# A minibinder for mitochondrial amidoxime reducing component 2

Target, the saurian protein or one domain of it: MGFVKIAYPDCSPVMIISEASLEDLNTRLEKKVKIQNFRPNILVTGCSAFEEDSWDEICIGSVEMKGTVGCPRCILTTIDPETGIMDRKEPLETLKSYRLCDLSEQYLYKSSPLFGWYFEDTFFTLTGW

Starting binder, 70 residues: PPLYIQVRRNGRWRLAEIVEVELDGGTLRLTVRALREVPPASAPERLSESEDTERFRERLYAAIDRARRQ

Predicted starting complex, target first:
């Protein structure tokens, strides 16, 4: 019996943001923010803004992942990652202006805007044993 | 061999070569060539779990974790 010991890595779910999404957000802000305000696991360059919201499956090399839910953002997003100072308004208020979910999803997200998308490695969801 | 990202939206796969991987401020940055549609007959073949896949998975997550510890 050649069962491999399964160690569950402490890195699921994986949050992905496209750089174009950050660039789009920054066109709407007076003071630009950095990717560190959002702390994704992966930043993808070379795709269109908010495409990651629509990816129901991805493969990074041979690793398959299923898109699950958007990342809801709160006032903590307004903390400057270098200084620790909380703005208390931006980028959260701007995100609220165009990133709220559809009414059908309000039970899940409430009034929180979405920025970034979560992905789950299908290896861990398929290896029931 | 080249490294790729493949993404599916509305039943259609798009493919791009990952041309750069960089640890940047707590995040793993993947720079890709522009995503191109893949014909339906060329949809990504799902690989069974193998030693190469398991090793790549470990490297990917280690890179994510290393970036986070910056």
């Amino acid at each position: 019996m050649g069962f491999v010991k399964i160690a569950y890595p402490d890195c699921s779910p994986v949050m992905i943001i496209s750089e174009a999404s950050l660039e789009d957000l920054n066109t709407r802000l007076e003071k630009k923010v950095k990717i560190q305000n959002f702390r994704p696991n992966i930043l993808v360059t070379g795709c269109s803004a908010f495409e990651e919201d629509s990816w129901d499956e991805i493969c990074i090399g041979s690793v398959e992942m299923k898109g699950t839910v958007g990342c809801p953002r709160c006032i903590l997003t307004t903390i400057d990652p270098e200084t620790g100072i909380m703005d208390r308004k931006e980028p959260l208020e701007t995100l609220k202006s165009y990133r709220l979910c559809d009414l059908s999803e309000q039970y899940l997200y409430k009034s929180s805007p979405l920025f970034g998308w979560y992905f789950e490695d299908t290896f861990f969801t398929l290896t029931g044993w | 061999p080249p490294l790729y990202i493949q993404v599916r939206r509305n039943g259609r796969w798009r493919l791009a070569e990952i041309v750069e991987v960089e640890l940047d401020g707590g995040t793993l940055r993947l720079t890709v060539r522009a995503l191109r549609e893949v014909p339906p007959a060329s949809a990504p073949e799902r690989l069974s779990e193998s030693e190469d896949t398991e090793r790549f998975r470990e490297r990917l997550y280690a890179a994510i974790d290393r970036a986070r510890r910056q």

The site includes two target strands, Ile42 to Thr45 and Asp56 to Ile60, which pair through their backbones with the binder's fourth and first strands, respectively. The binder's second helix lies across target Ile60, Val63 and Asp121.

All structures and effects here are computed, with outcomes drawn from comparisons of predicted interfaces rather than from measurement. Each variant is made from the working design, the best so far, and its substitutions are kept only if it improves on that design.

## 1. Positions 5 and 6

For binding to the target, tyrosine in place of Ile5 with leucine in place of Gln6 is predicted to be detrimental. On the binder's first strand, Ile5 rests against target Ile60. Tyrosine also reaches target Val44 and Ile58 and hydrogen-bonds to the Thr45 backbone, while leucine adds side-chain contact with target Cys59. However, binder Val32 loses its packing and its backbone bond to Thr45, suggesting that the ring crowds the neighbouring strand pairing.

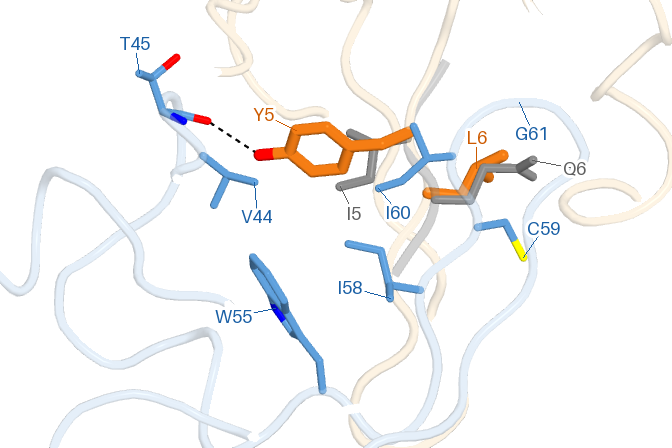
Tyrosine in place of Ile5 and leucine in place of Gln6 near target Val44, Thr45, Ile58, Cys59 and Ile60, with old side chains gray, new ones orange and target residues blue. Dashes in these pictures mark polar contacts in a single prediction; some don't hold up in repeat predictions, and the text doesn't count them.

## 2. Positions 3 and 8

Glutamate in place of Leu3 and glycine in place of Arg8 reduce predicted binding sharply. Loop position 3 only grazes target Gly61 with either residue. Arg8, on the first strand, forms salt bridges with target Asp56 and Glu57, whereas glycine retains only the backbone bonds. The likely costs are the lost charge pairing and a more flexible strand.

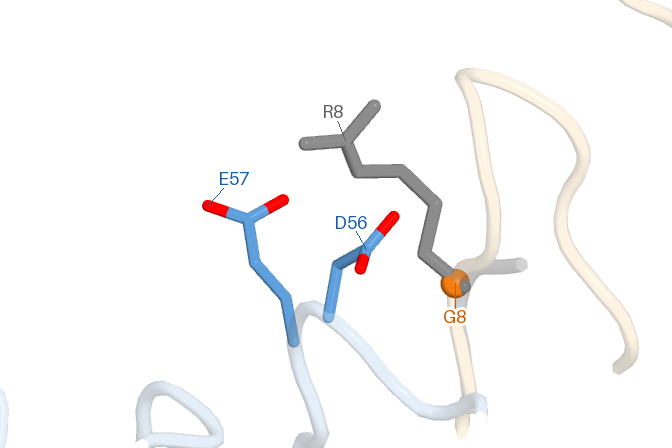
Glycine in place of Arg8, beside target Asp56 and Glu57.

## 3. Positions 54 and 68

Tyrosine in place of Glu54, paired with threonine in place of Arg68, is computed to be unfavorable. Both lie on the second helix. Tyrosine finds target Phe3, where glutamate has no lasting contact. Threonine gives up arginine's packing and hydrogen bond to the backbone of target Arg39, which may be worth more than relief from the like charges.

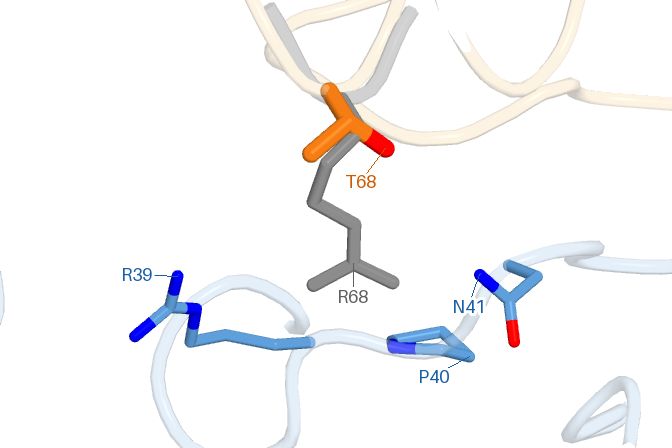
Threonine in place of Arg68, near target Arg39, Pro40 and Asn41.

## 4. Positions 46 and 61

The variant with tyrosine in place of Arg46 and phenylalanine in place of Tyr61 is expected to bind worse. On the first helix, tyrosine still touches target Glu64 but cannot form arginine's salt bridges to it and to Glu57. On the second, phenylalanine lacks the hydroxyl that bonds to target Asp121, and trades contact with Cys11 and Met65 for Val63. Each substitution removes a polar partner for a target acid, so either could be responsible.

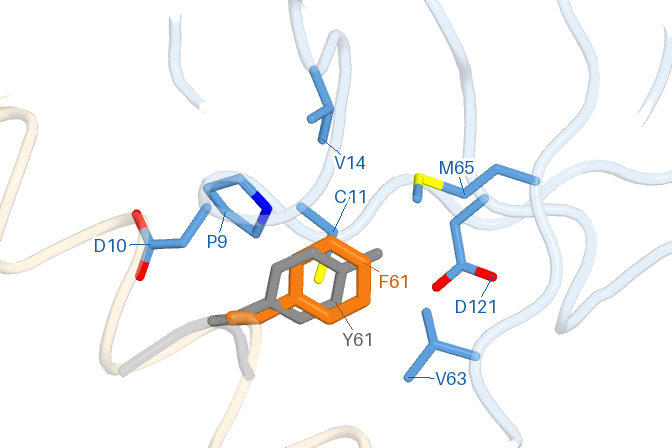
Phenylalanine in place of Tyr61, near target Cys11, Val63, Met65 and Asp121.

## 5. Positions 30 and 56

Glutamine in place of Leu30 with asparagine in place of Phe56 is predicted to be strongly detrimental. Leu30, on the fourth strand, covers target Ile42 and Ile60; Phe56, on the second helix, covers target Ile60, Gly61 and Val63. Neither amide keeps a stable contact, and the binder adopts a different pose. Polar groups probably suit this nonpolar surface poorly, since it cannot replace their hydrogen bonds to water.

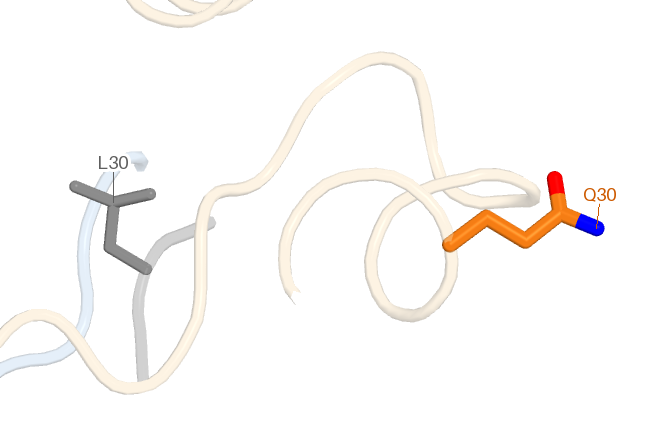
Glutamine in place of Leu30, with the earlier binder laid onto the variant's pose.

## 6. Positions 29 and 57

What glutamate in place of both Arg29 and Arg57 does, in the prediction, is reduce binding. Strand residue 29 exchanges its salt bridge with target Glu19 for contact with Leu43. Helix residue 57 loses its salt bridge with target Asp121 and its packing against Val63, Phe123 and Phe124. The pose shifts, plausibly because negative charges now approach an acidic surface.

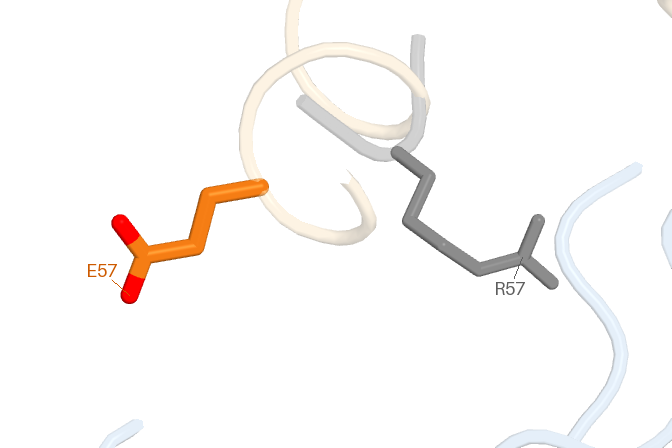
Glutamate in place of Arg57, with the earlier binder laid onto the variant's pose.

## 7. Positions 5 and 56

Valine in place of both Ile5 and Phe56 has an unfavorable modelled effect. Val5 keeps contact with target Ile60 and adds Ile58, but Val56 makes none of the ring's contacts. Nonpolar character alone seems insufficient at 56, where the side chain must also reach from the helix to the target.

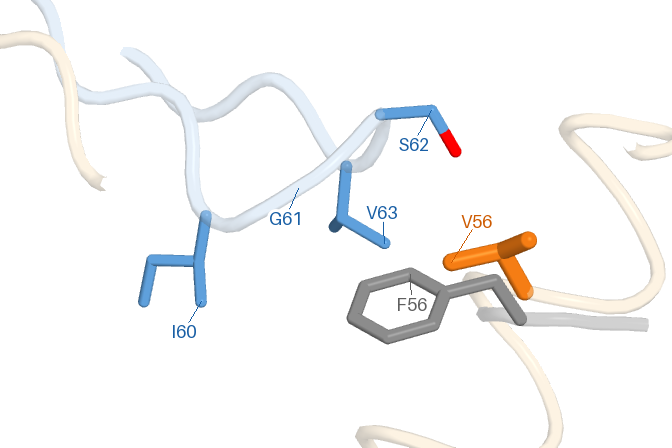
Valine in place of Phe56, near target Ile60, Gly61, Ser62 and Val63.

## 8. Positions 28 and 56

With phenylalanine in place of Leu28 and asparagine in place of Phe56, the variant is predicted to bind worse. Strand residue 28 keeps its backbone bonds to target Asn41 and Leu43. In a shifted pose, Asn56 hydrogen-bonds to target Asp121, leaving the patch around Ile60, and binder Leu30 loses Ile60 too. The drop is smaller than in variant 5, which hints that glutamine at 30 carries a cost of its own.

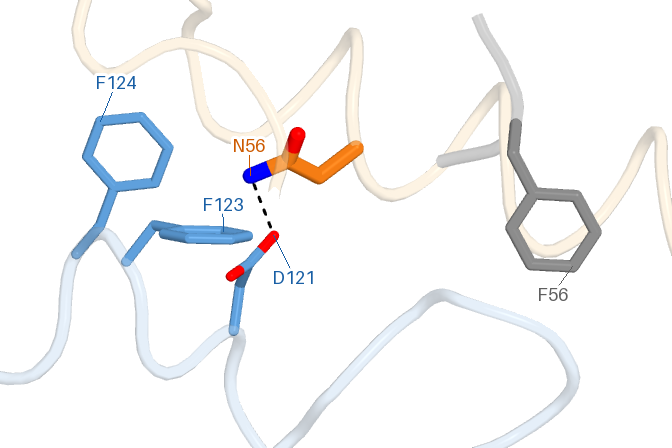
Asparagine in place of Phe56 near target Asp121, Phe123 and Phe124, with the earlier binder laid onto the variant's pose.

## 9. Positions 5 and 7

For predicted binding, aspartate in place of Ile5 with leucine in place of Val7 is severely detrimental. The original first-strand residues lie against target Ile60 and against Trp55 and Ile58, respectively. The variant has no reliable pose, so new contacts cannot be assigned. Burying a carboxylate beside Ile60 is a plausible cause, though the larger leucine may contribute.

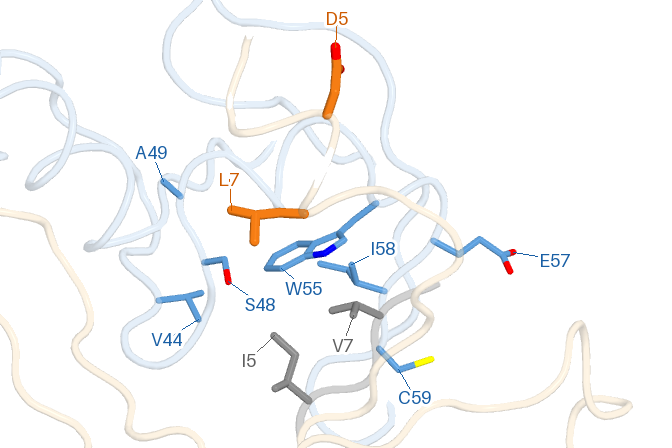
Aspartate in place of Ile5 and leucine in place of Val7, laid onto the earlier pose near target Val44, Trp55 and Ile58.

## 10. Positions 24 and 49

Glutamate in place of Asp24 and tryptophan in place of Glu49 lower the computed binding. Third-strand residue 24 loses a glancing contact with target Gln36, and first-helix residue 49 moves from target Phe123 to Trp129. These modest peripheral changes do not clearly explain the decline.

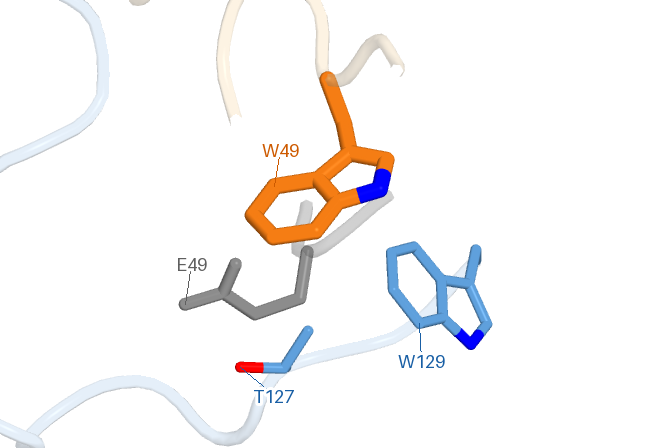
Tryptophan in place of Glu49 near target Thr127 and Trp129, with the earlier binder laid onto the variant's pose.

## 11. Positions 13 and 34

Methionine in place of Trp13, combined with tyrosine in place of Ala34, is predicted to be highly unfavorable. Trp13, on the second strand, lies over target Glu57 and Cys59; methionine holds neither. Loop residue 34, which only brushes target Gly46 as alanine, now meets Cys47 and hydrogen-bonds to Glu51. Yet the pose shifts and binder Arg46 loses its salt bridges. The missing indole or the added bulk at 34 could be the cause.

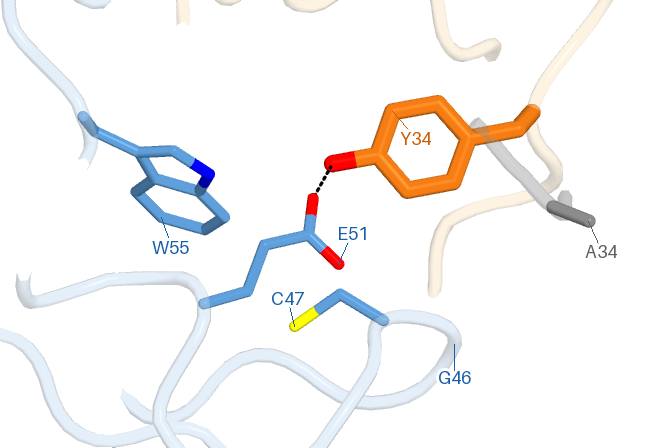
Tyrosine in place of Ala34, near target Gly46, Cys47, Glu51 and Trp55.

## 12. Positions 6 and 8

The variant with valine in place of Gln6 and histidine in place of Arg8 is expected to bind worse. The backbone pairing survives at both positions. Histidine hydrogen-bonds to target Asp56 and touches Glu57, but, being mostly uncharged, does not reproduce the salt bridges. Binder Trp13 also loses its contacts. As in variant 2, the result is consistent with a preference for positive charge at 8.

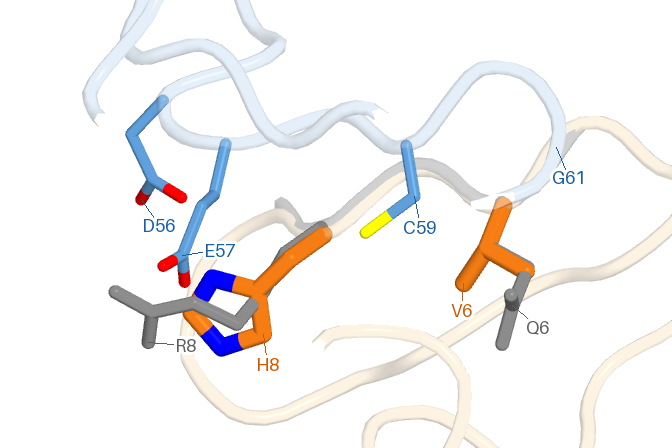
Valine in place of Gln6 and histidine in place of Arg8, beside target Asp56, Glu57 and Cys59.

## 13. Positions 29 and 61

Asparagine in place of Arg29 with aspartate in place of Tyr61 is detrimental to modelled binding. Asn29 touches target Leu43 but forgoes the salt bridge to Glu19. Asp61 loses the ring's contacts with target Cys11, Met65 and Asp121, and may be repelled by that last acid. The starting sequence remains the working design.

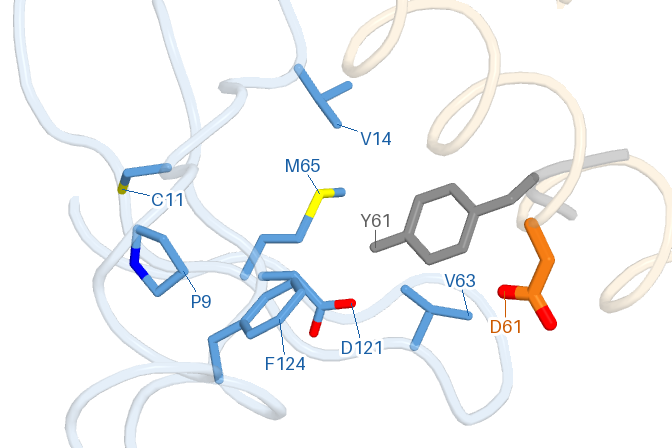
Aspartate in place of Tyr61, near target Cys11, Met65 and Asp121.

## 14. Positions 6 and 32

What alanine in place of Gln6 and isoleucine in place of Val32 do is boost predicted binding. Alanine retains the backbone bond to target Cys59. On the fourth strand, isoleucine keeps valine's contacts with target Val44 and Gly46 and its backbone bond to Thr45, while binder Arg29 gains a hydrogen bond to Thr45. The extra carbon may improve the fit, but the largely unchanged contacts single out neither substitution. Both enter the working design.

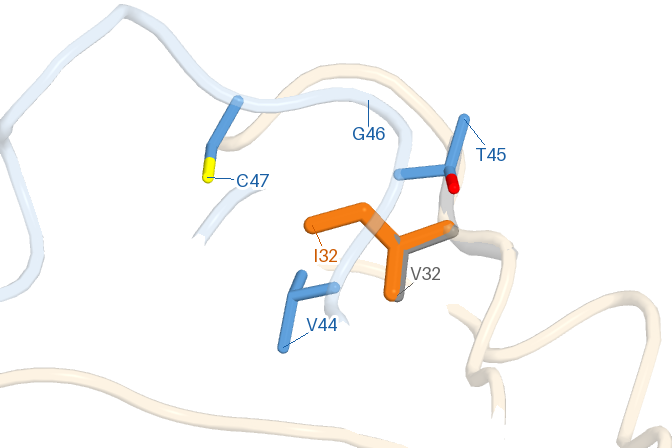
Isoleucine in place of Val32, beside target Val44, Thr45 and Gly46.

## 15. Positions 30 and 44

Isoleucine in place of Leu30, with alanine in place of Pro44, is computed to be favorable. Residue 30 keeps target Ile42 and its backbone pairing, and exchanges Ile60 for Val44. Binder Leu3 and Ile18 now reach Ile60, although binder Arg29 loses its salt bridge to Glu19. Isoleucine's β-branched shape suits a strand and may allow closer packing. First-helix position 44 has no lasting target contact either way, but could act through the fold. Both substitutions are carried forward.

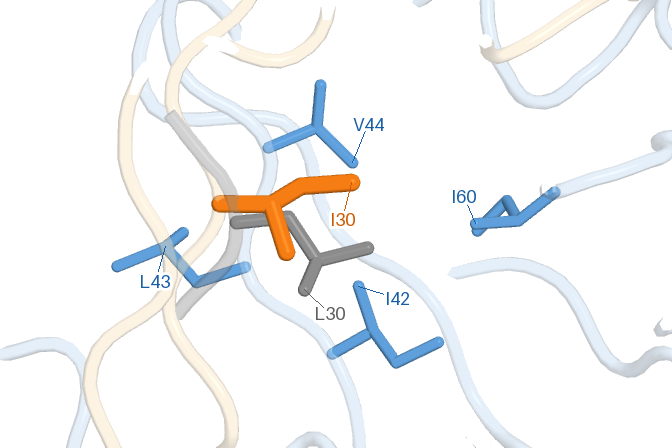
Isoleucine in place of Leu30, near target Ile42, Leu43, Val44 and Ile60.

## 16. Positions 29 and 40

The variant with asparagine in place of Arg29 and arginine in place of Pro40 is predicted to bind about equally. Either residue at 29 rests against target Leu43, and with the Glu19 salt bridge already absent, there may be little to lose. Arg40, on the first helix, just skims target Gly128, where proline has no lasting contact. The working design is unchanged.

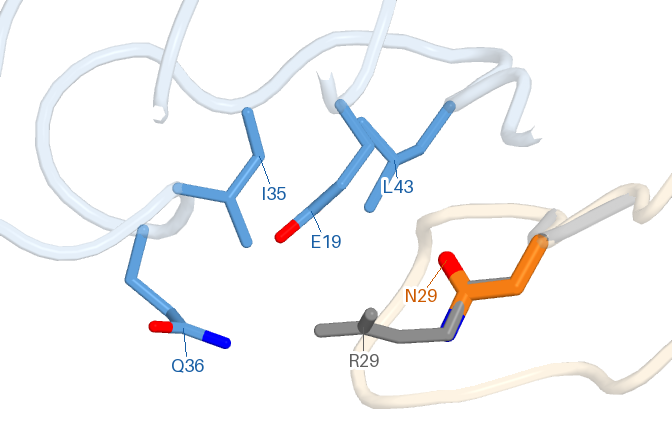
Asparagine in place of Arg29, near target Glu19, Gln36 and Leu43.

## What the predictions favor

The best design is variant 15, which carries Ala6, Ile30, Ile32 and Ala44. Its interface is confidently modelled, and it is predicted to bind better than the start.

Final binder: PPLYIAVRRNGRWRLAEIVEVELDGGTLRITIRALREVPPASAAERLSESEDTERFRERLYAAIDRARRQ

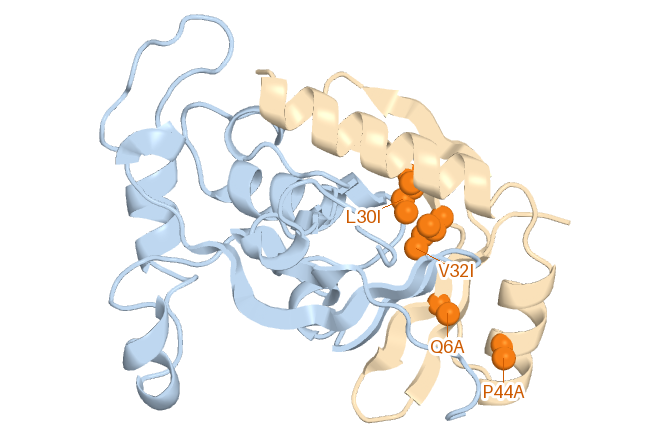
The final complex, with the target pale blue, the binder pale orange and side chains that differ from the start shown as orange spheres.

The predictions favor a binder that pairs with both target strands and covers the nonpolar surface formed by Ile42, Val44, Ile58 and Ile60. Branched aliphatic residues serve at binder positions 5, 7, 30 and 32, with a large nonpolar ring at 56. Alanine suffices at 6, where the backbone makes the bond. Around this core, the favored residues are Arg8, facing target Asp56 and Glu57, Trp13 over target Glu57 and Cys59, and Arg57 against target Val63. Binder Arg46, Tyr61 and Arg68 are best retained, though their starting contacts do not persist in the final model.

Because every variant changes two residues, these preferences are inferences. The predictions argue against polar or charged side chains in the core, a bulky ring at 5, a short side chain at 56, and acids facing the target's acids. They also discourage new contacts that come at the expense of the strand pairing or the pose.